User: The target is a MaoC-like domain-containing protein from Actinomycetes: MTQAQTLAKGDILAEDTHLITRESLVRYAGAAGDFNSIHYSDQAAKDAGLPGVLAHGMLTGALALQTVIDWLGGDSTRIRSYETRFTRPVVVDASAGAKVVVTAKVGKVEDDSIRVDLVVKCDDTTVLGKTQATVAR
The starting design is a 72-residue minibinder: GKKKLLFVRFRFNLNGKPVVLEALSKKLVEKAVELLSRIFGVEINYTEEIVSTEDDDYEYEDDEDYENDDYF

Predicted structure:
């Protein structure tokens, strides 16, 4: 339930859990044209010294923004700006996948816009920093 | 004192809207912009700057110290 009329810093707007699977990564690779094998091959990830097969960083960034878009009822035209900071990788288990939890909070209220701050975690560990969208009121 | 983290920030417009991407390594944000350029079929012209965690009004959830830039 969204409280669009009276918003204050710290209010929770939405919380979504996004499941990323190995199949998700294959679909994203095709859509994005990024076929780096660390996103689908356990051997390639091992050879690169990585903790496992990784989600694309931009996929994680896009899922965070999707939480805001869904809160807006799908009206992406209200998004004025977006920023994110790439920090920790998201390891996608072959069987369990990865659950990315996105919490959207009011970070700042202005006359014609709201800054939405996004907390993005996987396994209780932050995987994007300073993730923010400005939304038209 | 406190550990100060310095991030590489790319600032650009995508479909007329400001986008900011940041990472501890320039290679990560370069790859991100390359991917976006491919997805949207446009050339992305960005400005680059170095920013500090001490200058933000953002409340950090964790200490974030990444030493490896191969994760994209």
């Amino acid at each position: 339930m969204t409280q669009a009329q009276t918003l204050a810093k710290g209010d929770i707007l939405a919380e979504d859990t996004h499941l990323i699977t190995r199949e998700s990564l294959v679909r994203y690779a095709g859509a994005a044209g990024d076929f780096n094998s660390i996103h689908y091959s356990d051997q390639a990830a091992k050879d690169a010294g990585l903790p496992g097969v990784l989600a694309h960083g931009m996929l994680t960034g896009a899922l965070a923004l999707q939480t805001v878009i869904d809160w807006l009822g799908g009206d992406s035209t209200r998004i004025r700006s977006y920023e994110t900071r790439f920090t920790r990788p998201v390891v996608v288990d072959a069987s369990a996948g990865a659950k990315v939890v996105v919490t959207a909070k009011v970070g700042k209220v202005e006359d014609d816009s709201i800054r939405v701050d996004l907390v993005v975690k996987c396994d209780d560990t932050t995987v994007l920093g300073k993730t923010q969208a400005t939304v038209a009121r | 004192g406190k550990k100060k983290l310095l991030f590489v920030r790319f600032r650009f417009n995508l479909n007329g809207k400001p986008v900011v991407l940041e990472a501890l390594s320039k290679k990560l944000v370069e790859k991100a912009v390359e991917l976006l350029s491919r997805i949207f079929g446009v050339e992305i012209n960005y400005t680059e700057e170095i920013v500090s965690t001490e200058d933000d009004d953002y409340e950090y959830e964790d200490d974030e110290d990444y030493e490896n830039d191969d994760y994209f």
How does it sit?

Reply: All structures and binding effects described here are computed predictions, not laboratory measurements. The binder's second strand pairs with the backbone of target Y82, T84 and F86. Its helix covers target A32 and M58, and its acidic tail runs past target R85, R88 and K130. Each round is compared with the reference, the best design so far.

User: Take F7A with V19L. Binder F7, on the first strand, rests on target R85; V19, on the second, grazes target Y82.

Reply: The calculation strongly disfavors the pair and finds no reliable placement. Losing the ring against the arginine may matter, but neither mutation is isolated.

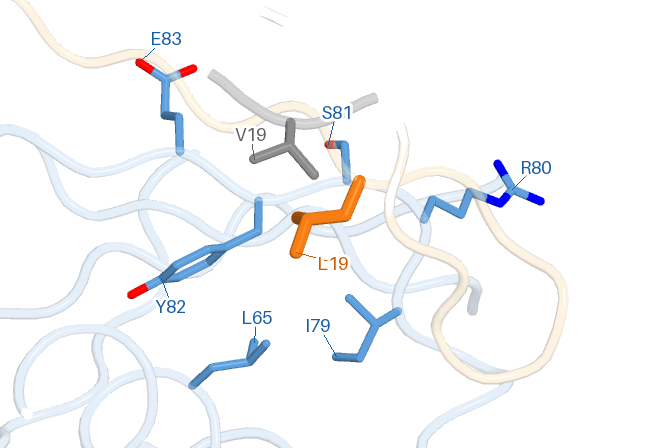
V19L overlaid on the earlier pose near target I79 and Y82, with the old side chain gray, the new orange and target residues blue. Dashes in these pictures mark polar contacts in a single prediction; the text counts only contacts that most of the models share.

User: What about V20N? Binder V20 makes backbone hydrogen bonds to target Y82 and T84 and touches target E83.

Reply: It is disfavored. The pose changes, and N20 has no stable contact. Asparagine's low strand propensity may undermine the pairing.

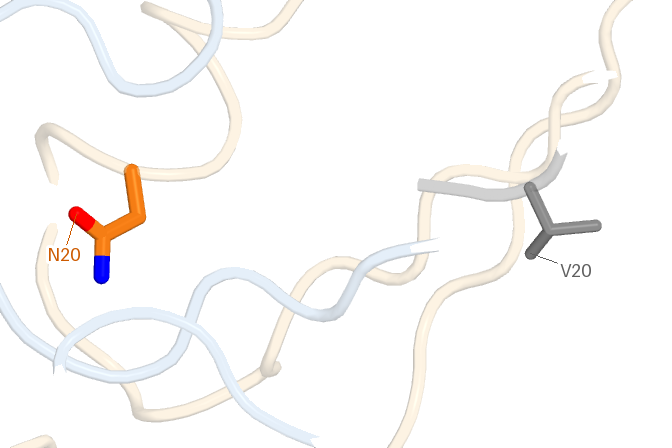
V20N, with the old binder overlaid on the new pose and no target residue in range.

User: And F7Y with V20H, where the old residues touch target R85 and E83?

Reply: The calculation has no clear preference. Both contacts and the strand pairing survive, suggesting that these rings fit.

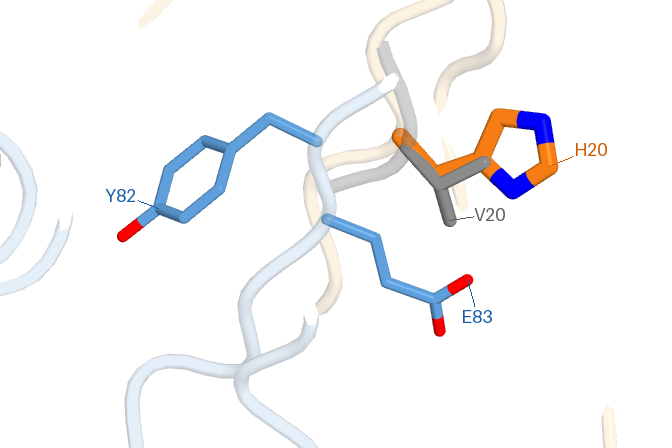
V20H beside target Y82 and E83.

User: How about V19I with F72Y? Binder V19 skims target Y82, while terminal F72 contacts target H39, G57, M58 and F86.

Reply: They come out about even. I19 settles against target Y82, while Y72 loses its hold, so gain and loss may cancel.

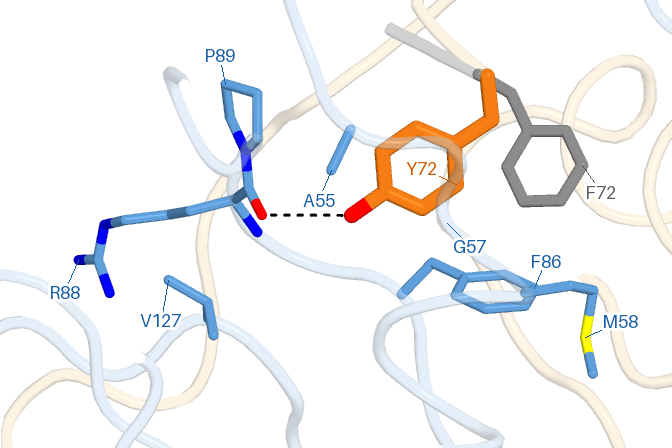
F72Y near target G57, M58 and F86.

User: What does D70W do? This tail aspartate only brushes target I38.

Reply: It makes little difference. W70 reaches target A48, but binder Y71 leaves target L50, possibly trading one contact for another.

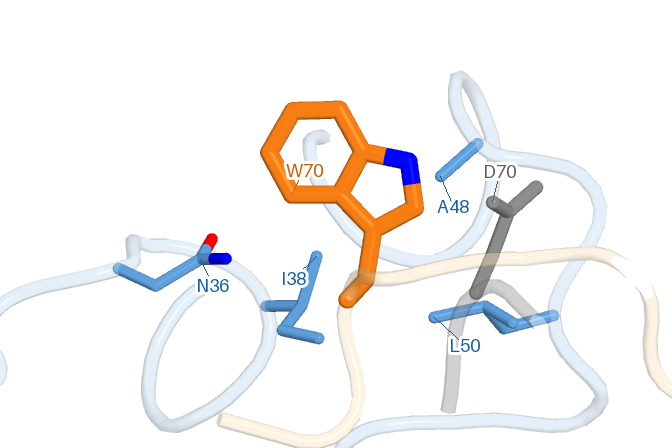
D70W near target I38, A48 and L50.

User: Consider F7Q with A32V. Binder F7 lies on target R85, and the binder's helical A32 sits against target M58 and F86.

Reply: This is heavily disfavored, with no dependable pose. Valine may crowd a tight spot, or the missing ring may be responsible.

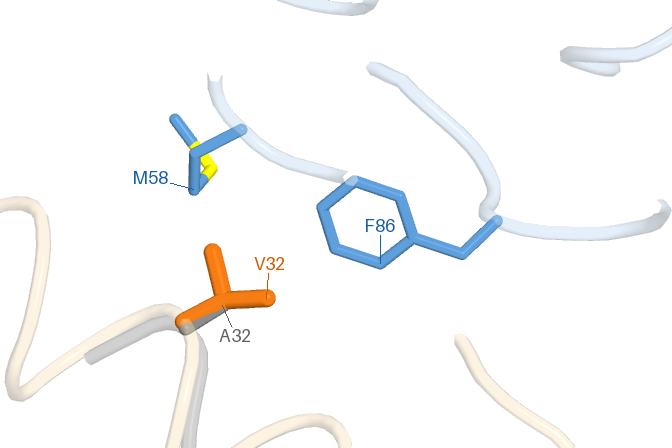
A32V overlaid on the earlier pose beside target M58 and F86.

User: And F7E with E61K? Binder F7 covers target R85, and tail residue E61 touches target V119.

Reply: The calculation strongly disfavors these too, and the placement is uncertain. Every nonaromatic replacement of F7 fares badly, which implicates the ring, although each comes with another mutation.

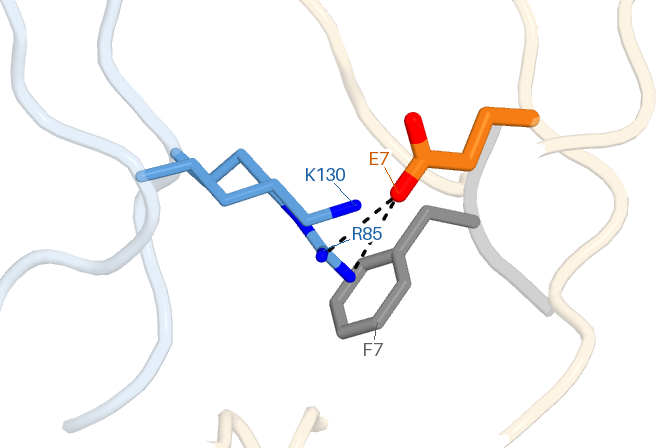
F7E near target R85 and K130.

User: What about D69Y, at a tail position with no lasting target contact?

Reply: It is favored by the calculation and joins the reference. Y69 lies against target R88 and P89, while binder E67 gains a backbone hydrogen bond with target T87. The ring probably anchors the tail on the proline and arginine surfaces.

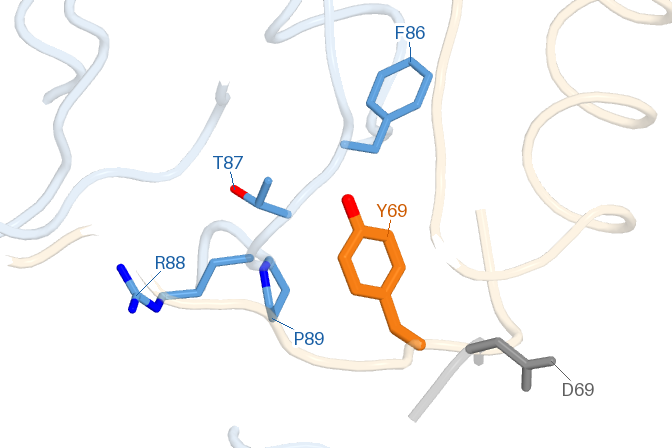
D69Y beside target T87, R88 and P89.

User: Take E22Y with R38L. Binder E22 pairs with the target strand and forms a salt bridge to target R85, close to acidic target E83. Helical R38 hydrogen-bonds to the backbone of target A32.

Reply: Together they are strongly disfavored. No trustworthy pose emerges, so contacts cannot show which mutation is responsible.

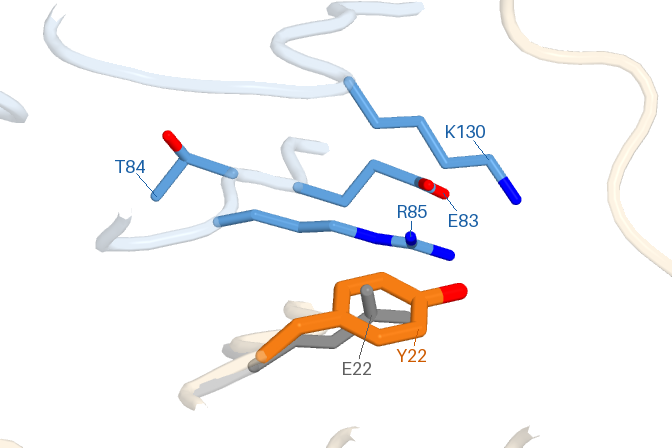
E22Y near target E83, R85 and K130.

User: And E22Y alone, replacing that partner of target R85?

Reply: It too is disfavored by a wide margin. Y22 keeps the backbone pairing and hydrogen-bonds to target E83, but the salt bridge disappears, as do binder E67's contacts with target T87 and R88. The charge pair seems to outweigh any repulsion from target E83.

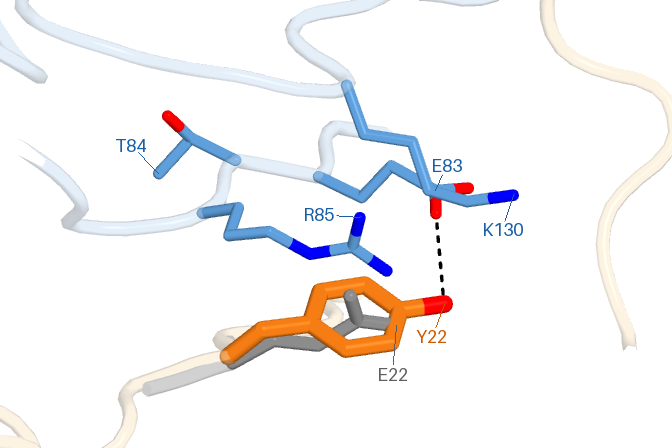
E22Y alone, with target E83, T84, R85 and K130.

User: How does V20S fare, in the paired strand against target E83?

Reply: The calculation disfavors it. The backbone bonds persist, though binder K17 stops packing against target I79. Like asparagine, small polar serine may support this strand less well than valine or the larger histidine.

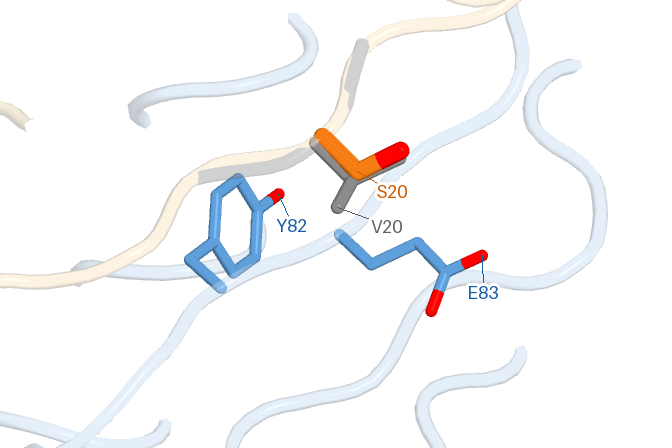
V20S beside target Y82 and E83.

User: What about D63E? In the tail, D63 hydrogen-bonds to target R88 and T126.

Reply: The result is essentially unchanged. E63 only grazes target R85, but binder D65 picks up a backbone bond to target R88, suggesting that the tail can compensate.

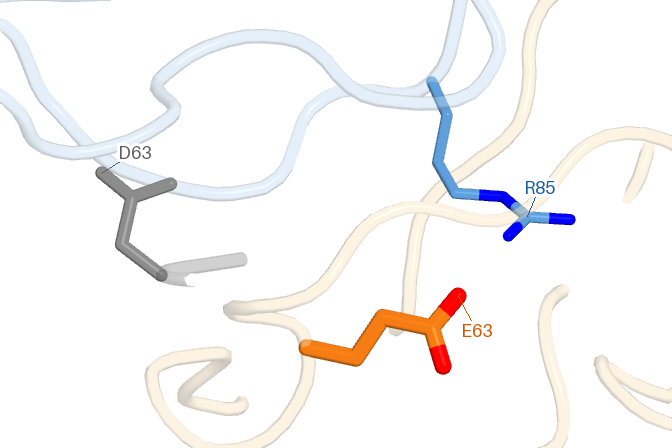
D63E near target R85, with the old binder overlaid on the new pose.

User: And E59D with Y69F? Tail residue E59 forms a salt bridge with target K9, and Y69 lies on target R88 and P89.

Reply: They are neither favored nor disfavored. D59 loses the bridge, while F69 keeps the packing, so that bridge and the tyrosine hydroxyl both look dispensable.

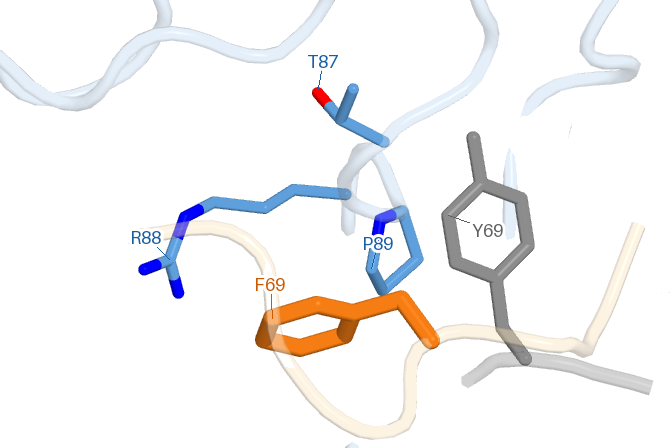
Y69F near target R88 and P89, with the old binder overlaid on the new pose.

User: Consider L28V with L35H in the helix. Binder L28 has no consistent contact, and L35 touches target A32.

Reply: The calculation favors the pair, and both carry forward. V28 meets target F86. H35 hydrogen-bonds to target Y28 and D34 and nestles against target A32 and H56. Histidine plausibly suits this partly polar patch, though the credit cannot be divided between the mutations.

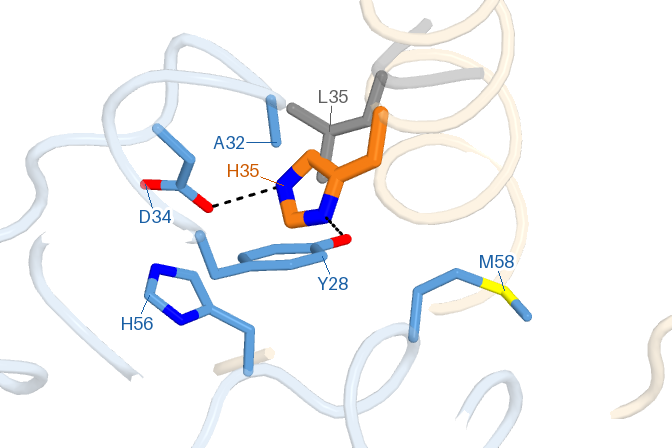
L35H among target Y28, A32, D34 and H56.

User: What does N15L do, in a binder loop with no regular target contact?

Reply: It leaves the prediction about level. Leucine finds no partner either, presumably because it lies outside the interface.

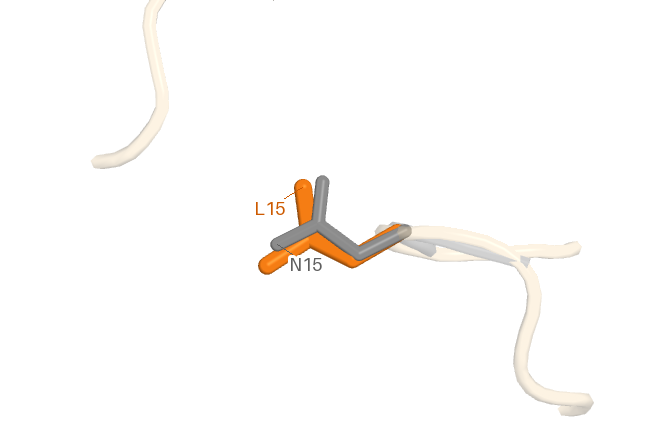
N15L, with no target residue near enough to draw.

User: And Y58F with Y60F in the tail? Y58 leans on target K130, and Y60 hydrogen-bonds to target R85.

Reply: The calculation is indifferent. F58 touches target G129 and K130, while F60 gives up the hydrogen bond and meets target V119. Ring packing apparently suffices here.

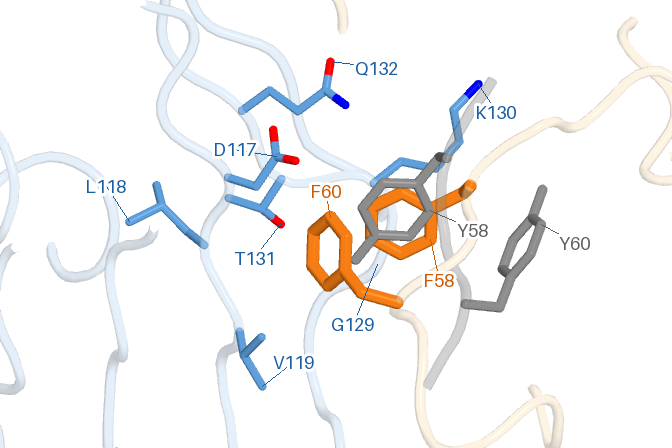
Y58F and Y60F near target V119, G129 and K130.

User: How about D63Y? In the current reference, D63 forms a salt bridge with target R88 and a hydrogen bond with target T126.

Reply: It is favored and enters the reference. Y63 itself hardly reaches target R88, so its own contacts do not explain the result. A tail rearrangement may: binder D57 gains backbone hydrogen bonds to target R115 and Q132, and binder Y58 meets target D117, although other tail contacts are lost.

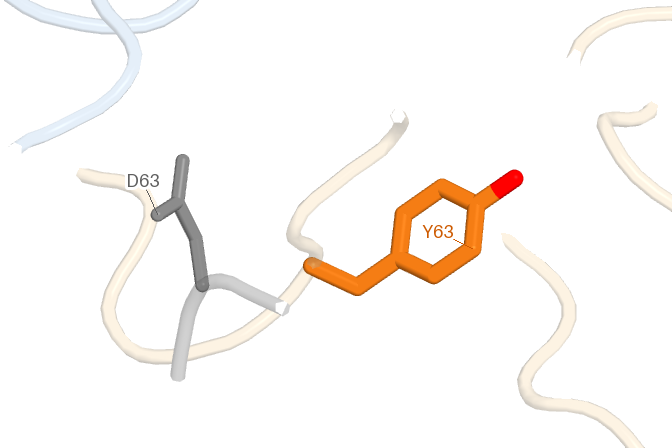
D63Y, with the old binder overlaid on the new pose and no target residue in range.

User: What about Y71F? This tail tyrosine lightly touches target I38 and L54.

Reply: It roughly ties with the reference, which stays. F71 rests on target I38 and L50, a nonpolar contact that seems to add little.

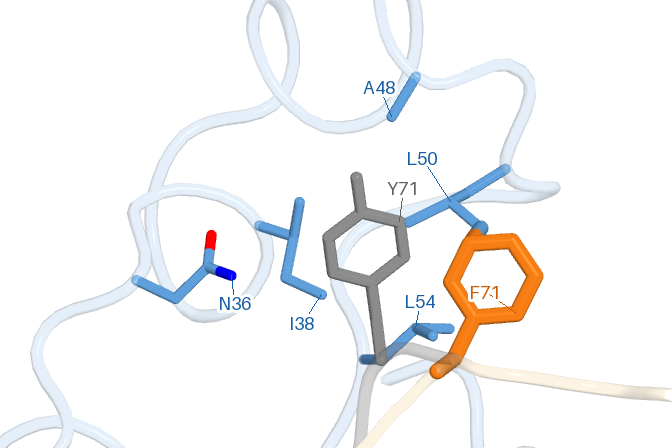
Y71F near target I38, L50 and L54.

User: Which design ranks highest, and what does this target want?

Reply: The design carrying L28V, L35H, D63Y and D69Y is strongly favored over the start and has a confidently predicted interface: GKKKLLFVRFRFNLNGKPVVLEALSKKVVEKAVEHLSRIFGVEINYTEEIVSTEDDDYEYEDYEDYENYDYF

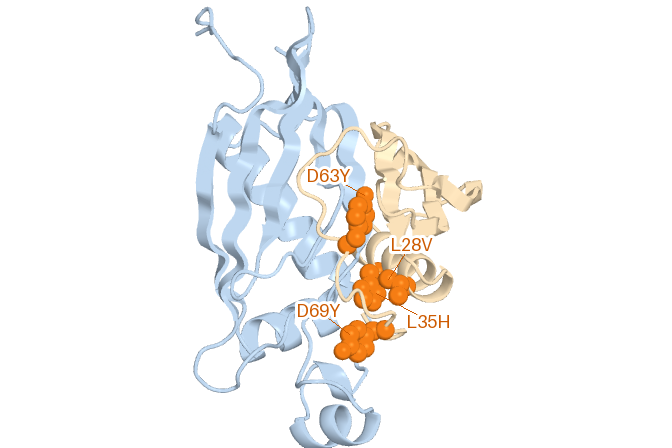
The whole final complex, with the target pale blue, the binder pale orange and side chains that differ from the start as orange spheres.

The predictions favor a binder strand paired with target Y82, T84 and F86, with valine at binder position 20 and glutamate at 22 to meet target R85. An aromatic ring at binder position 7 appears to support that same arginine.

On the helix, they favor nonpolar V28, A32 and L36 over the patch formed by target M58 and F86, together with H35 hydrogen-bonding to target Y28 and D34. In the tail, they favor an aromatic residue at 69 near target P89 and, for less clear reasons, tyrosine at 63, while the remaining acidic residues supply partners for target R85, R88 and R115.

They argue against asparagine or serine at binder position 20, tyrosine at 22 and, less certainly, a nonaromatic residue at 7. Adding or removing hydroxyls on the tail's rings brings little predicted change.